Minibinder variants against a YCII-related domain-containing protein

The target was a YCII-related domain-containing protein from Saccharomycetales.

Target sequence: MVEWCVIVYDKPGSDRSAFRPQHLAAIPALVEQGKLVCAGAIYNEPKSEGEAPTFAGSHLQIIADTKEEALAIVMNDIFAKEGIWDTDNIIIYRFGCAVREPKSKK

Starting binder sequence: SPPLTKEEEERILALEAFEPLSELLVMLLPDPAELTLEDAKEYLRDNGMSKAQIEKYAPEIAATFERVKREYIAKHQ

This is the structural model for those sequences.
């Protein structure tokens, strides 16, 4: 079982807003299948305190036996299919997770 | 029917996003029965909702979160 870190930026001028609900709705299945162990948005710096930052891309950590399997999960995402993600410039590498803690409400 | 205004479209997209975010929150944290509405609001802030959107849609957020939490707990006891 191998863990892969993925960084993929949104294409310049793209707007994920129309597809973000569908993207998010697909995440629970990947988590339940043990394929996705961390995910979140890469944000641009916010212009002022209290404003939601704008999206720069996505960070994912995927469990797959090969890089090709991990990339297949990325390419199956609505953001890849609809041309939101710059899939020609995906950053992907093996990750040795030494520390991981569950998200906490504290 | 008349076309949606920009404001109506933005509301629909924001509301459509927080149901799946609520599902992720209840599934990922170790004790979903202990989750509060304030935990949900903080999670939404961390995941792309502005403070203004959270305040504007507070009734819808509360209703969705409580329903999603209740359904998850019932399904995964």
């Amino acid at each position: 079982m191998v863990e892969w870190c993925v960084i993929v930026y949104d294409k310049p001028g793209s707007d994920r807003s129309a597809f973000r609900p569908q993207h998010l709705a697909a995440i629970p299945a990947l988590v339940e299948q043990g394929k996705l162990v961390c995910a979140g948005a890469i944000y641009n710096e916010p212009k002022s305190e209290g404003e939601a930052p704008t999206f720069a891309g996505s960070h994912l950590q995927i469990i797959a036996d090969t890089k090709e399997e991990a990339l297949a999960i990325v390419m199956n995402d609505i953001f890849a299919k609809e041309g939101i993600w710059d899939t020609d410039n995906i950053i992907i590498y093996r990750f040795g997770c030494a520390v991981r803690e569950p998200k906490s409400k504290k | 029917s008349p076309p949606l205004t920009k404001e109506e479209e933005e509301r629909i997209l924001a509301l459509e996003a927080f149901e799946p975010l609520s599902e992720l929150l209840v599934m990922l944290l170790p004790d979903p029965a202990e989750l509060t509405l304030e935990d949900a609001k903080e999670y939404l802030r961390d995941n792309g909702m502005s403070k203004a959107q959270i305040e504007k849609y507070a009734p819808e957020i509360a209703a969705t979160f409580e329903r999603v939490k209740r359904e998850y707990i019932a399904k995964h006891q």

Every structure and effect on binding described here was computed rather than measured, and is at best an informed prediction.

1. Y43F in the binder was predicted to be level with the starting design, which remained the current lead. Binder Y43, in helix 2, packed against target K103, and phenylalanine did the same. The ring was probably enough for this contact, with little help from the hydroxyl.

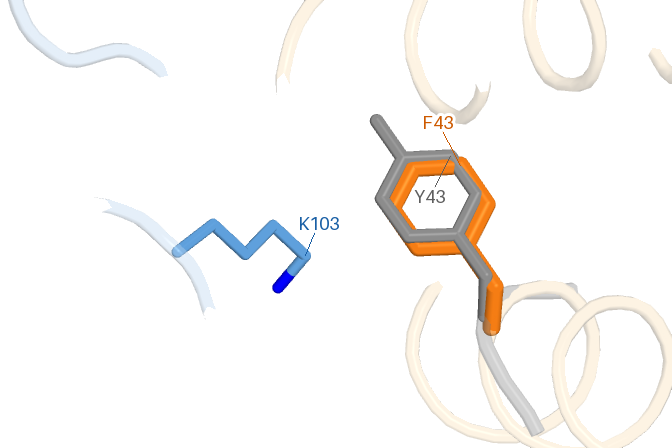
Binder Y43F beside target K103, with the old side chain in gray, the new one in orange and the target in blue. Throughout, dashed lines are the polar contacts of just the one model drawn; a bond that most other predictions lack is treated as absent in the text.

2. E23V+N47Q was expected to raise affinity for the target, and both mutations were carried forward. Binder position 23, in helix 1, only grazed target P28 as either glutamate or valine. In helix 2, Q47 kept the backbone hydrogen bond that N47 had made with target R20. These unchanged contacts did not explain the gain, and neither mutation could be credited alone.

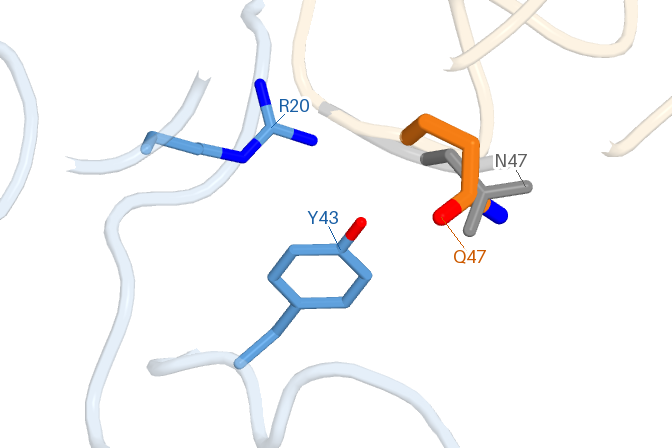
Binder N47Q with target R20 and Y43.

3. E16V, checked in silico, looked like a downgrade and was dropped. Binder E16, in helix 1, lay against target P21, and valine kept that contact. The longer, more flexible glutamate may have fitted the proline ring better, or the branched valine may have suited the helix less well.

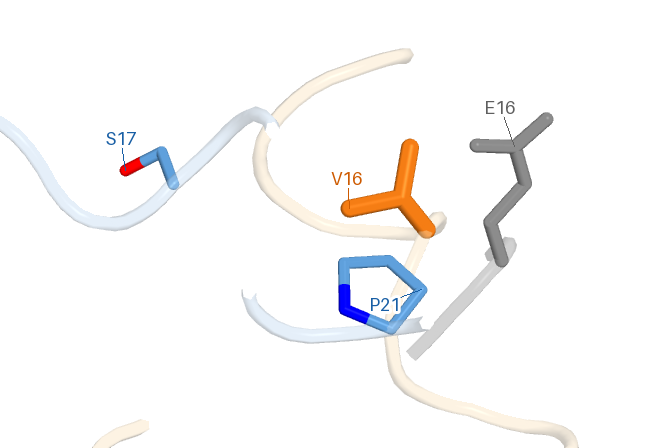
Binder E16V with target S17 and P21.

4. The E16F+R45M variant was predicted to bind far less tightly than the current lead. In the lead, binder E16 rested on target P21 and binder R45, in helix 2, brushed target G50. The variant could not be placed on the target with confidence, so there were no new contacts to compare. Crowding by the phenyl ring was one possible cause, but it could not be separated from the loss of the arginine.

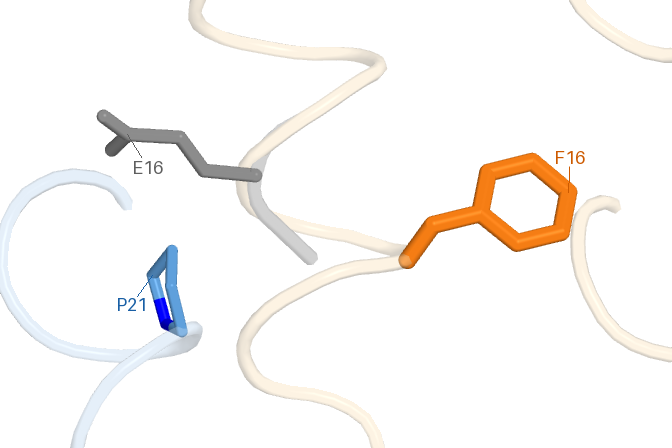
Binder E16F, laid onto the earlier design's pose, with target P21.

5. Modelling of P20Y+M27Y placed it far below the current lead. Both positions were in binder helix 1, where P20 had packed against target L24 and A25, and M27 against target P28, V31 and E32. With the tyrosines in place, no reliable binding arrangement emerged. One or both rings may have been too bulky for this closely packed helical surface.

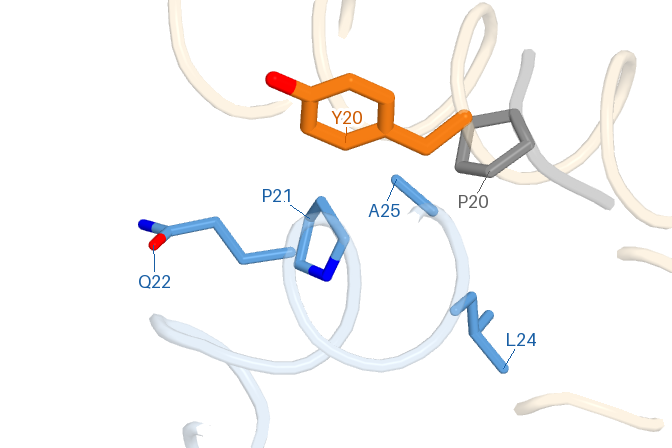
Binder P20Y with target P21, Q22, L24 and A25.

6. L24V+E42D was expected to lower affinity and was not kept. Binder V24, in helix 1, still met target I27 and P28, while position 42, in helix 2, stayed at the fringe of target K106. The shorter valine plausibly filled the nonpolar patch less completely than leucine, although a cost from E42D could not be excluded.

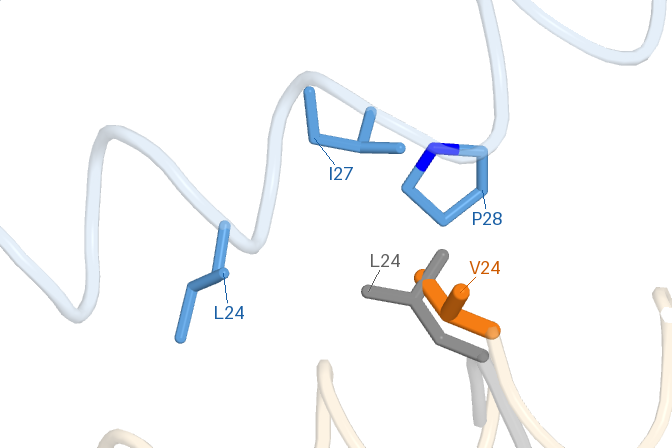
Binder L24V with target L24, I27 and P28.

7. A computational check of L21F+D39Y suggested a large downgrade. In the current lead, L21 of binder helix 1 sat against target L24, and D39 of helix 2 packed against target K105 and formed a salt bridge with it. The variant had no trustworthy bound structure. Extra bulk at position 21, loss of the negative charge at 39, or both could have been responsible.

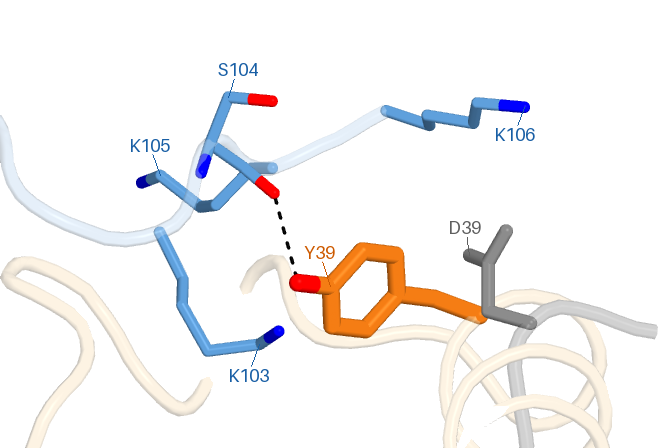
Binder D39Y with target K103, S104, K105 and K106.

8. The E42Y+S50V variant was predicted to bind about as tightly as the current lead and was not adopted. Two glancing contacts became fuller ones: binder Y42 packed against target K106, and V50, in a binder loop, against target A52. Binder L35 also reached target K105 and binder D46 formed a salt bridge with target K103, while binder E34 lost its backbone hydrogen bond to K105. More contact with these target loops brought no net predicted benefit.

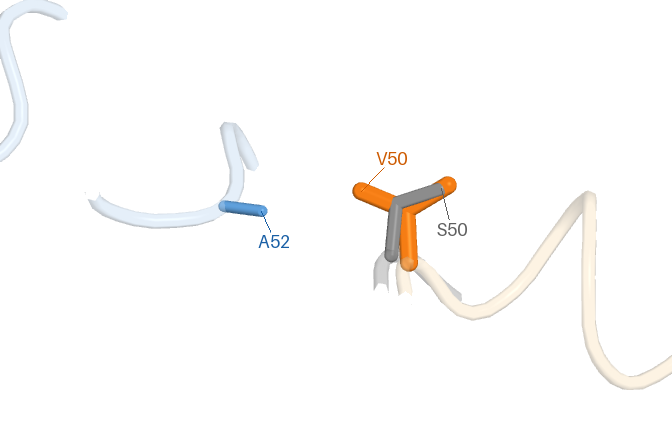
Binder S50V with target A52.

9. Modelling of A17L placed it far above the current lead, which it replaced. Binder A17, in helix 1, had scarcely reached target R20, P21 and L24. Leucine packed against R20 and P21, and binder L24 gained a contact with target L24. The larger nonpolar side chain probably filled space that alanine had left open beside the proline ring and the aliphatic part of the arginine.

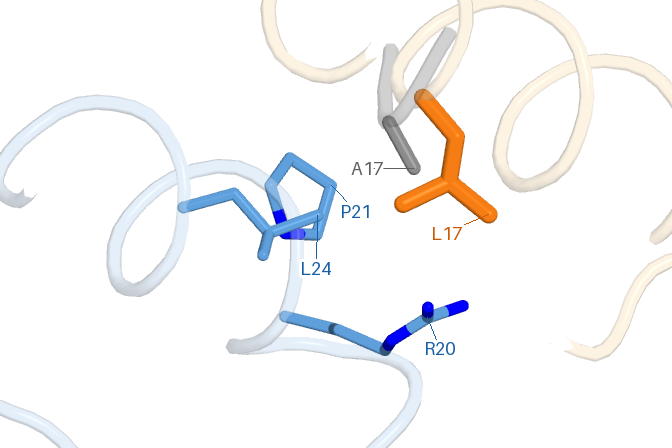
Binder A17L with target R20, P21 and L24.

10. V23I was expected to leave affinity intact, and valine was retained. In the current lead, binder V23 now packed against target P28, and isoleucine made the same contact. Its additional carbon apparently found little more to cover.

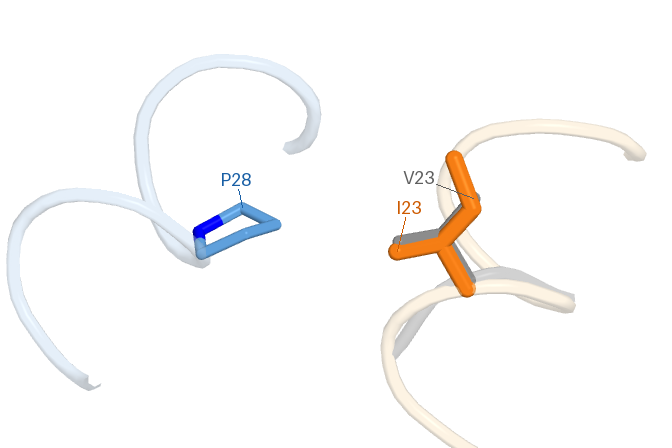
Binder V23I with target P28.

11. L28Q+L29A looked like an upgrade in silico and became the current lead. At the end of binder helix 1, Q28 packed against target K103 as leucine had. In the following loop, A29 gave up the contacts of L29 with target K103, S104 and K105, and binder P30 took over at S104 and K105. Binder D46 gained a salt bridge to target K103, whereas binder D39 lost its packing and salt bridge with target K105, and binder M27 lost target E32. The target's lysine-rich tail may have settled into a better arrangement, but the share of each mutation was unresolved.

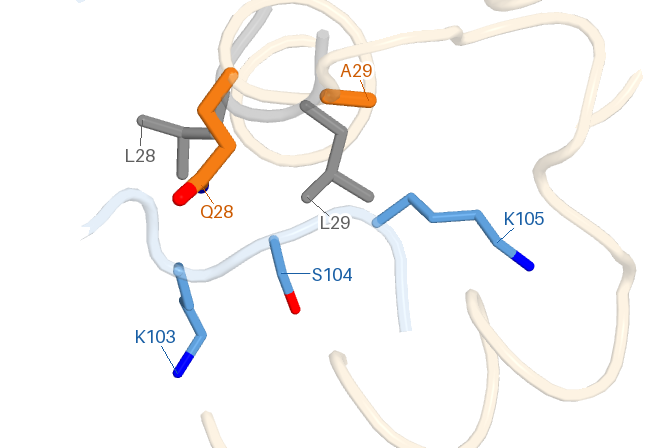
Binder L28Q+L29A with target K103, S104 and K105.

12. The Y43F+M49Y variant was predicted to bind less tightly than the current lead. Binder F43 stayed on target K103, and loop position 49 only skimmed target A52 before and after. Binder M27 regained target E32, binder S50 met target A52, and the backbones of binder K51 and target G50 formed a hydrogen bond. These additions did not explain the decline. Variant 1 made M49Y the likelier cause, though that comparison came from an earlier lead.

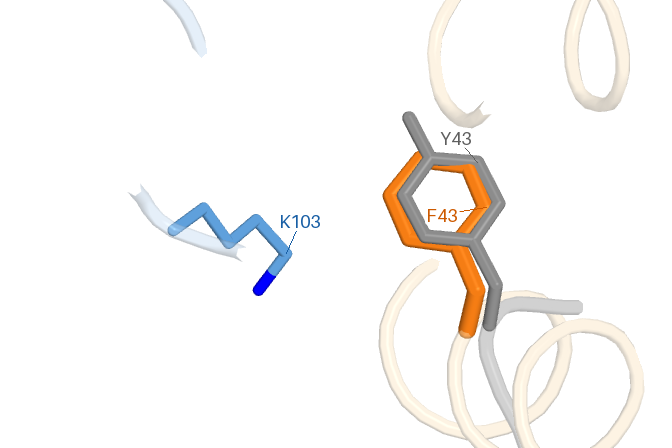
Binder Y43F with target K103.

13. Modelling of L21D+E42D placed it far below the current lead, with no dependable position on the target. Binder L21 had packed against target L24, while binder E42 had no lasting contact. Putting a charged aspartate against a leucine was the more plausible problem. Together with variant 7, this suggested that position 21 needed both the shape and the nonpolar character of leucine, although neither variant changed it alone.

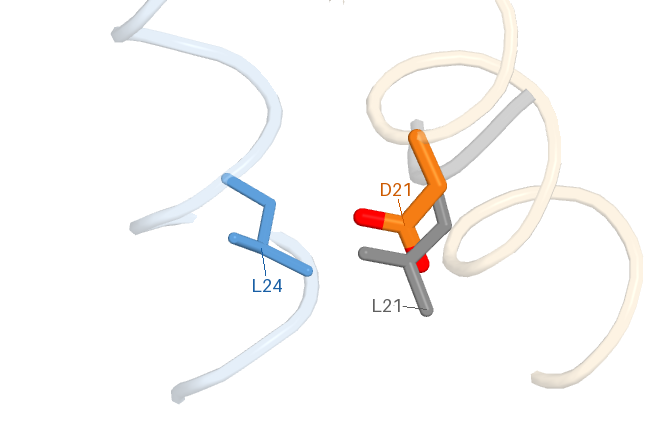
Binder L21D with target L24.

14. P20A+R45S was expected to leave affinity about the same and was not carried forward. Binder A20 kept target L24 but lost A25, and binder S45 lost the arginine's faint contacts with target G50 and E51. Binder L13 shifted from target S17 to P21, while binder L17 lost P21. Position 20 thus seemed to accept another small residue, and the arginine at 45 appeared dispensable.

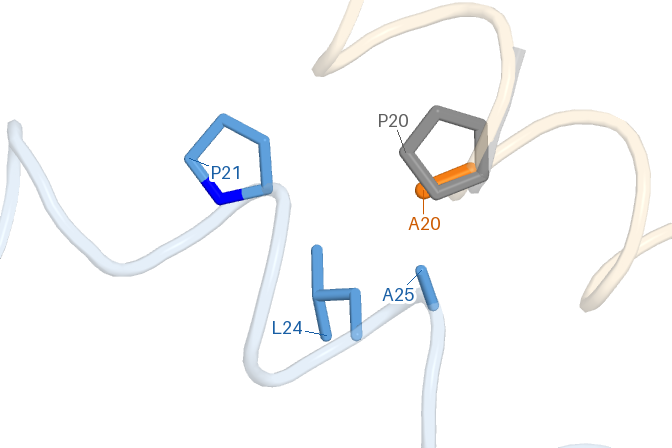
Binder P20A with target P21, L24 and A25.

15. Y43F+K51L, checked computationally, looked like a wash, so the current lead stood. Binder F43 again preserved the packing against target K103. Binder K51, in helix 3, had only brushed target G50, and leucine made no consistent contact, so there was probably little to lose there.

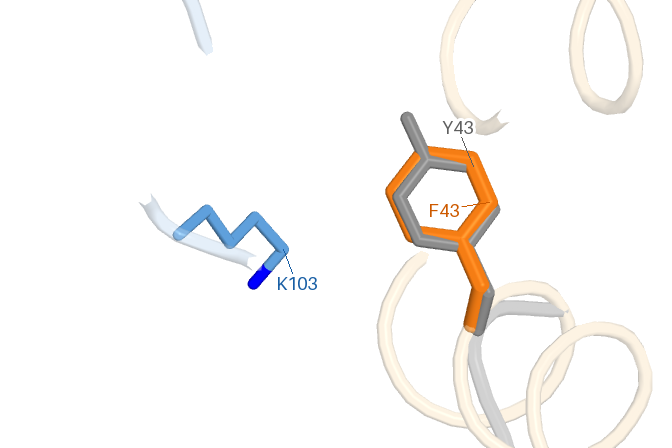
Binder Y43F beside target K103.

16. The P30E variant was predicted to bind about as tightly as the current lead and was set aside. Binder P30 had packed against target S104 and K105, whereas glutamate merely grazed K106. Elsewhere, binder S50 picked up target A52. The proline's contacts seemed replaceable, and a negative charge near the target lysines offered no evident advantage.

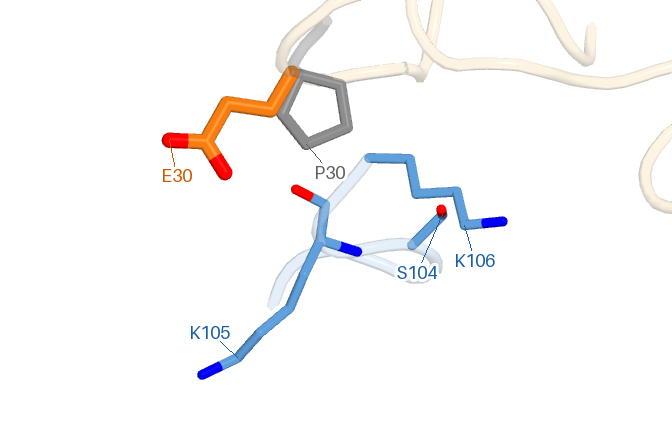
Binder P30E with target S104, K105 and K106.

17. Modelling of E34D+D39P placed it below the current lead. Binder loop position 34 had no persistent target contact with either acid. Binder D39 had packed against target K106, which proline hardly reached. Binder P30 also lost target S104, and the salt bridge from binder D46 to target K103 disappeared. Proline, which lacks a backbone amide hydrogen, may have disturbed helix 2, although its effect was not isolated.

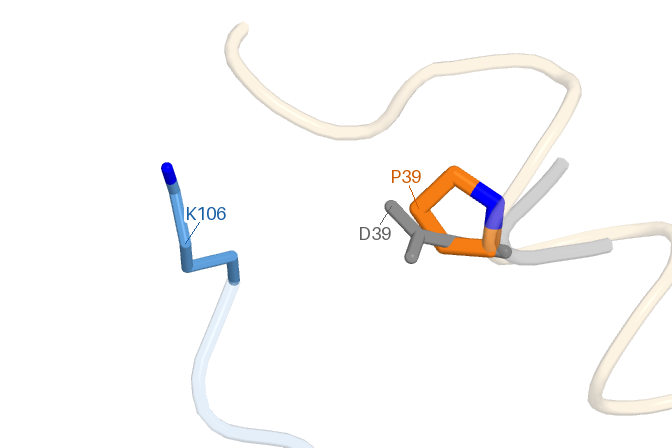
Binder D39P with target K106.

18. M27L+E34Q was expected to leave affinity intact, and the current lead was unchanged. Binder L27 covered target P28 and V31 just as methionine had, suggesting that either aliphatic side chain suited this patch. Binder Q34 gained a contact with target K106 that glutamate had lacked, without a net predicted gain for the pair.

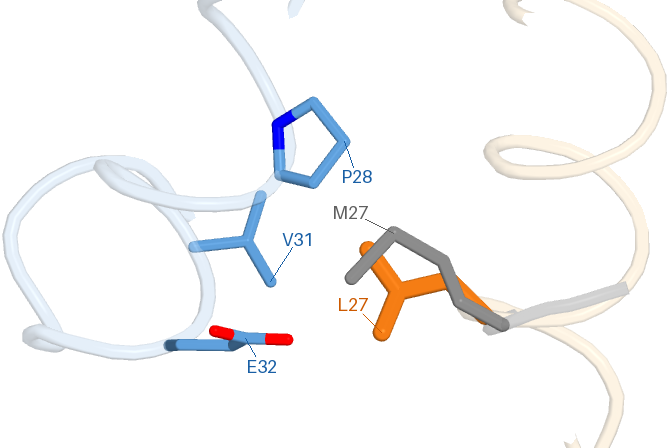
Binder M27L with target P28, V31 and E32.

19. K51R looked like a wash in silico and was not kept. Lysine and arginine at this binder position both made only marginal contact with target G50. Exchanging one long, positive side chain for another at the edge of the interface presumably changed little.

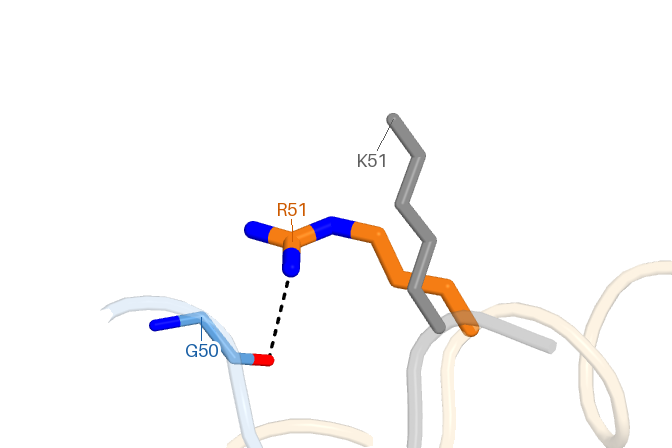
Binder K51R with target G50.

The best design overall was variant 11, which carried A17L+E23V+L28Q+L29A+N47Q relative to the start. It was predicted to bind far better than the starting design, and its interface was modelled with confidence.

Final binder sequence: SPPLTKEEEERILALELFEPLSVLLVMQAPDPAELTLEDAKEYLRDQGMSKAQIEKYAPEIAATFERVKREYIAKHQ

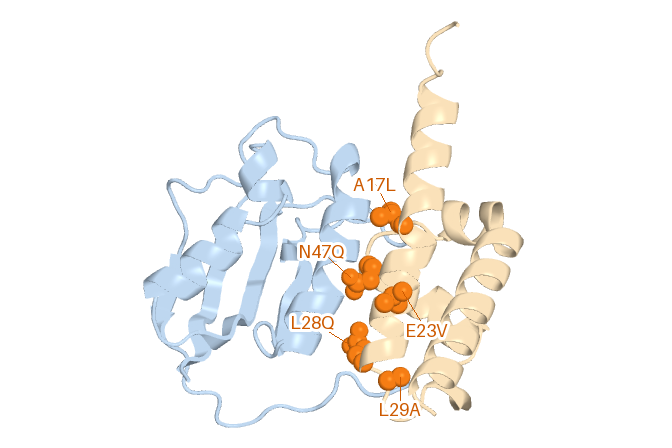
The whole final complex, with the target in pale blue, the binder in pale orange and side chains that differ from the start as orange spheres.

The predictions favored a binder that laid a mostly aliphatic face of helix 1 along the target's helical surface from S17 to V31. The clearest single gain came from leucine at binder position 17, against target R20 and P21. Leucine was also favored at binder positions 21 and 24, against target L24, I27 and P28, though that evidence came from paired mutations. Around this core, the binder did better with glutamate than valine at 16, and accepted proline or alanine at 20, valine or isoleucine at 23, and methionine or leucine at 27.

Toward the target's tail, the favored design surrounded target K103 with binder Q28, an aromatic ring at 43 and a salt bridge from D46. Binder Q47 held a backbone hydrogen bond with target R20. The two glutamines were supported only as parts of pairs, Q28 with A29 and Q47 with V23.

The predictions disfavored variants with aromatic residues at binder positions 16, 20, 21 or 27, aspartate at 21, valine at 24, tyrosine or proline at 39, or tyrosine at 49, although each came with a second mutation. Simply adding contacts with target G50, A52 or K106 brought no predicted improvement, so the better prospect lay in fitting well-sized nonpolar side chains to the target's helical surface.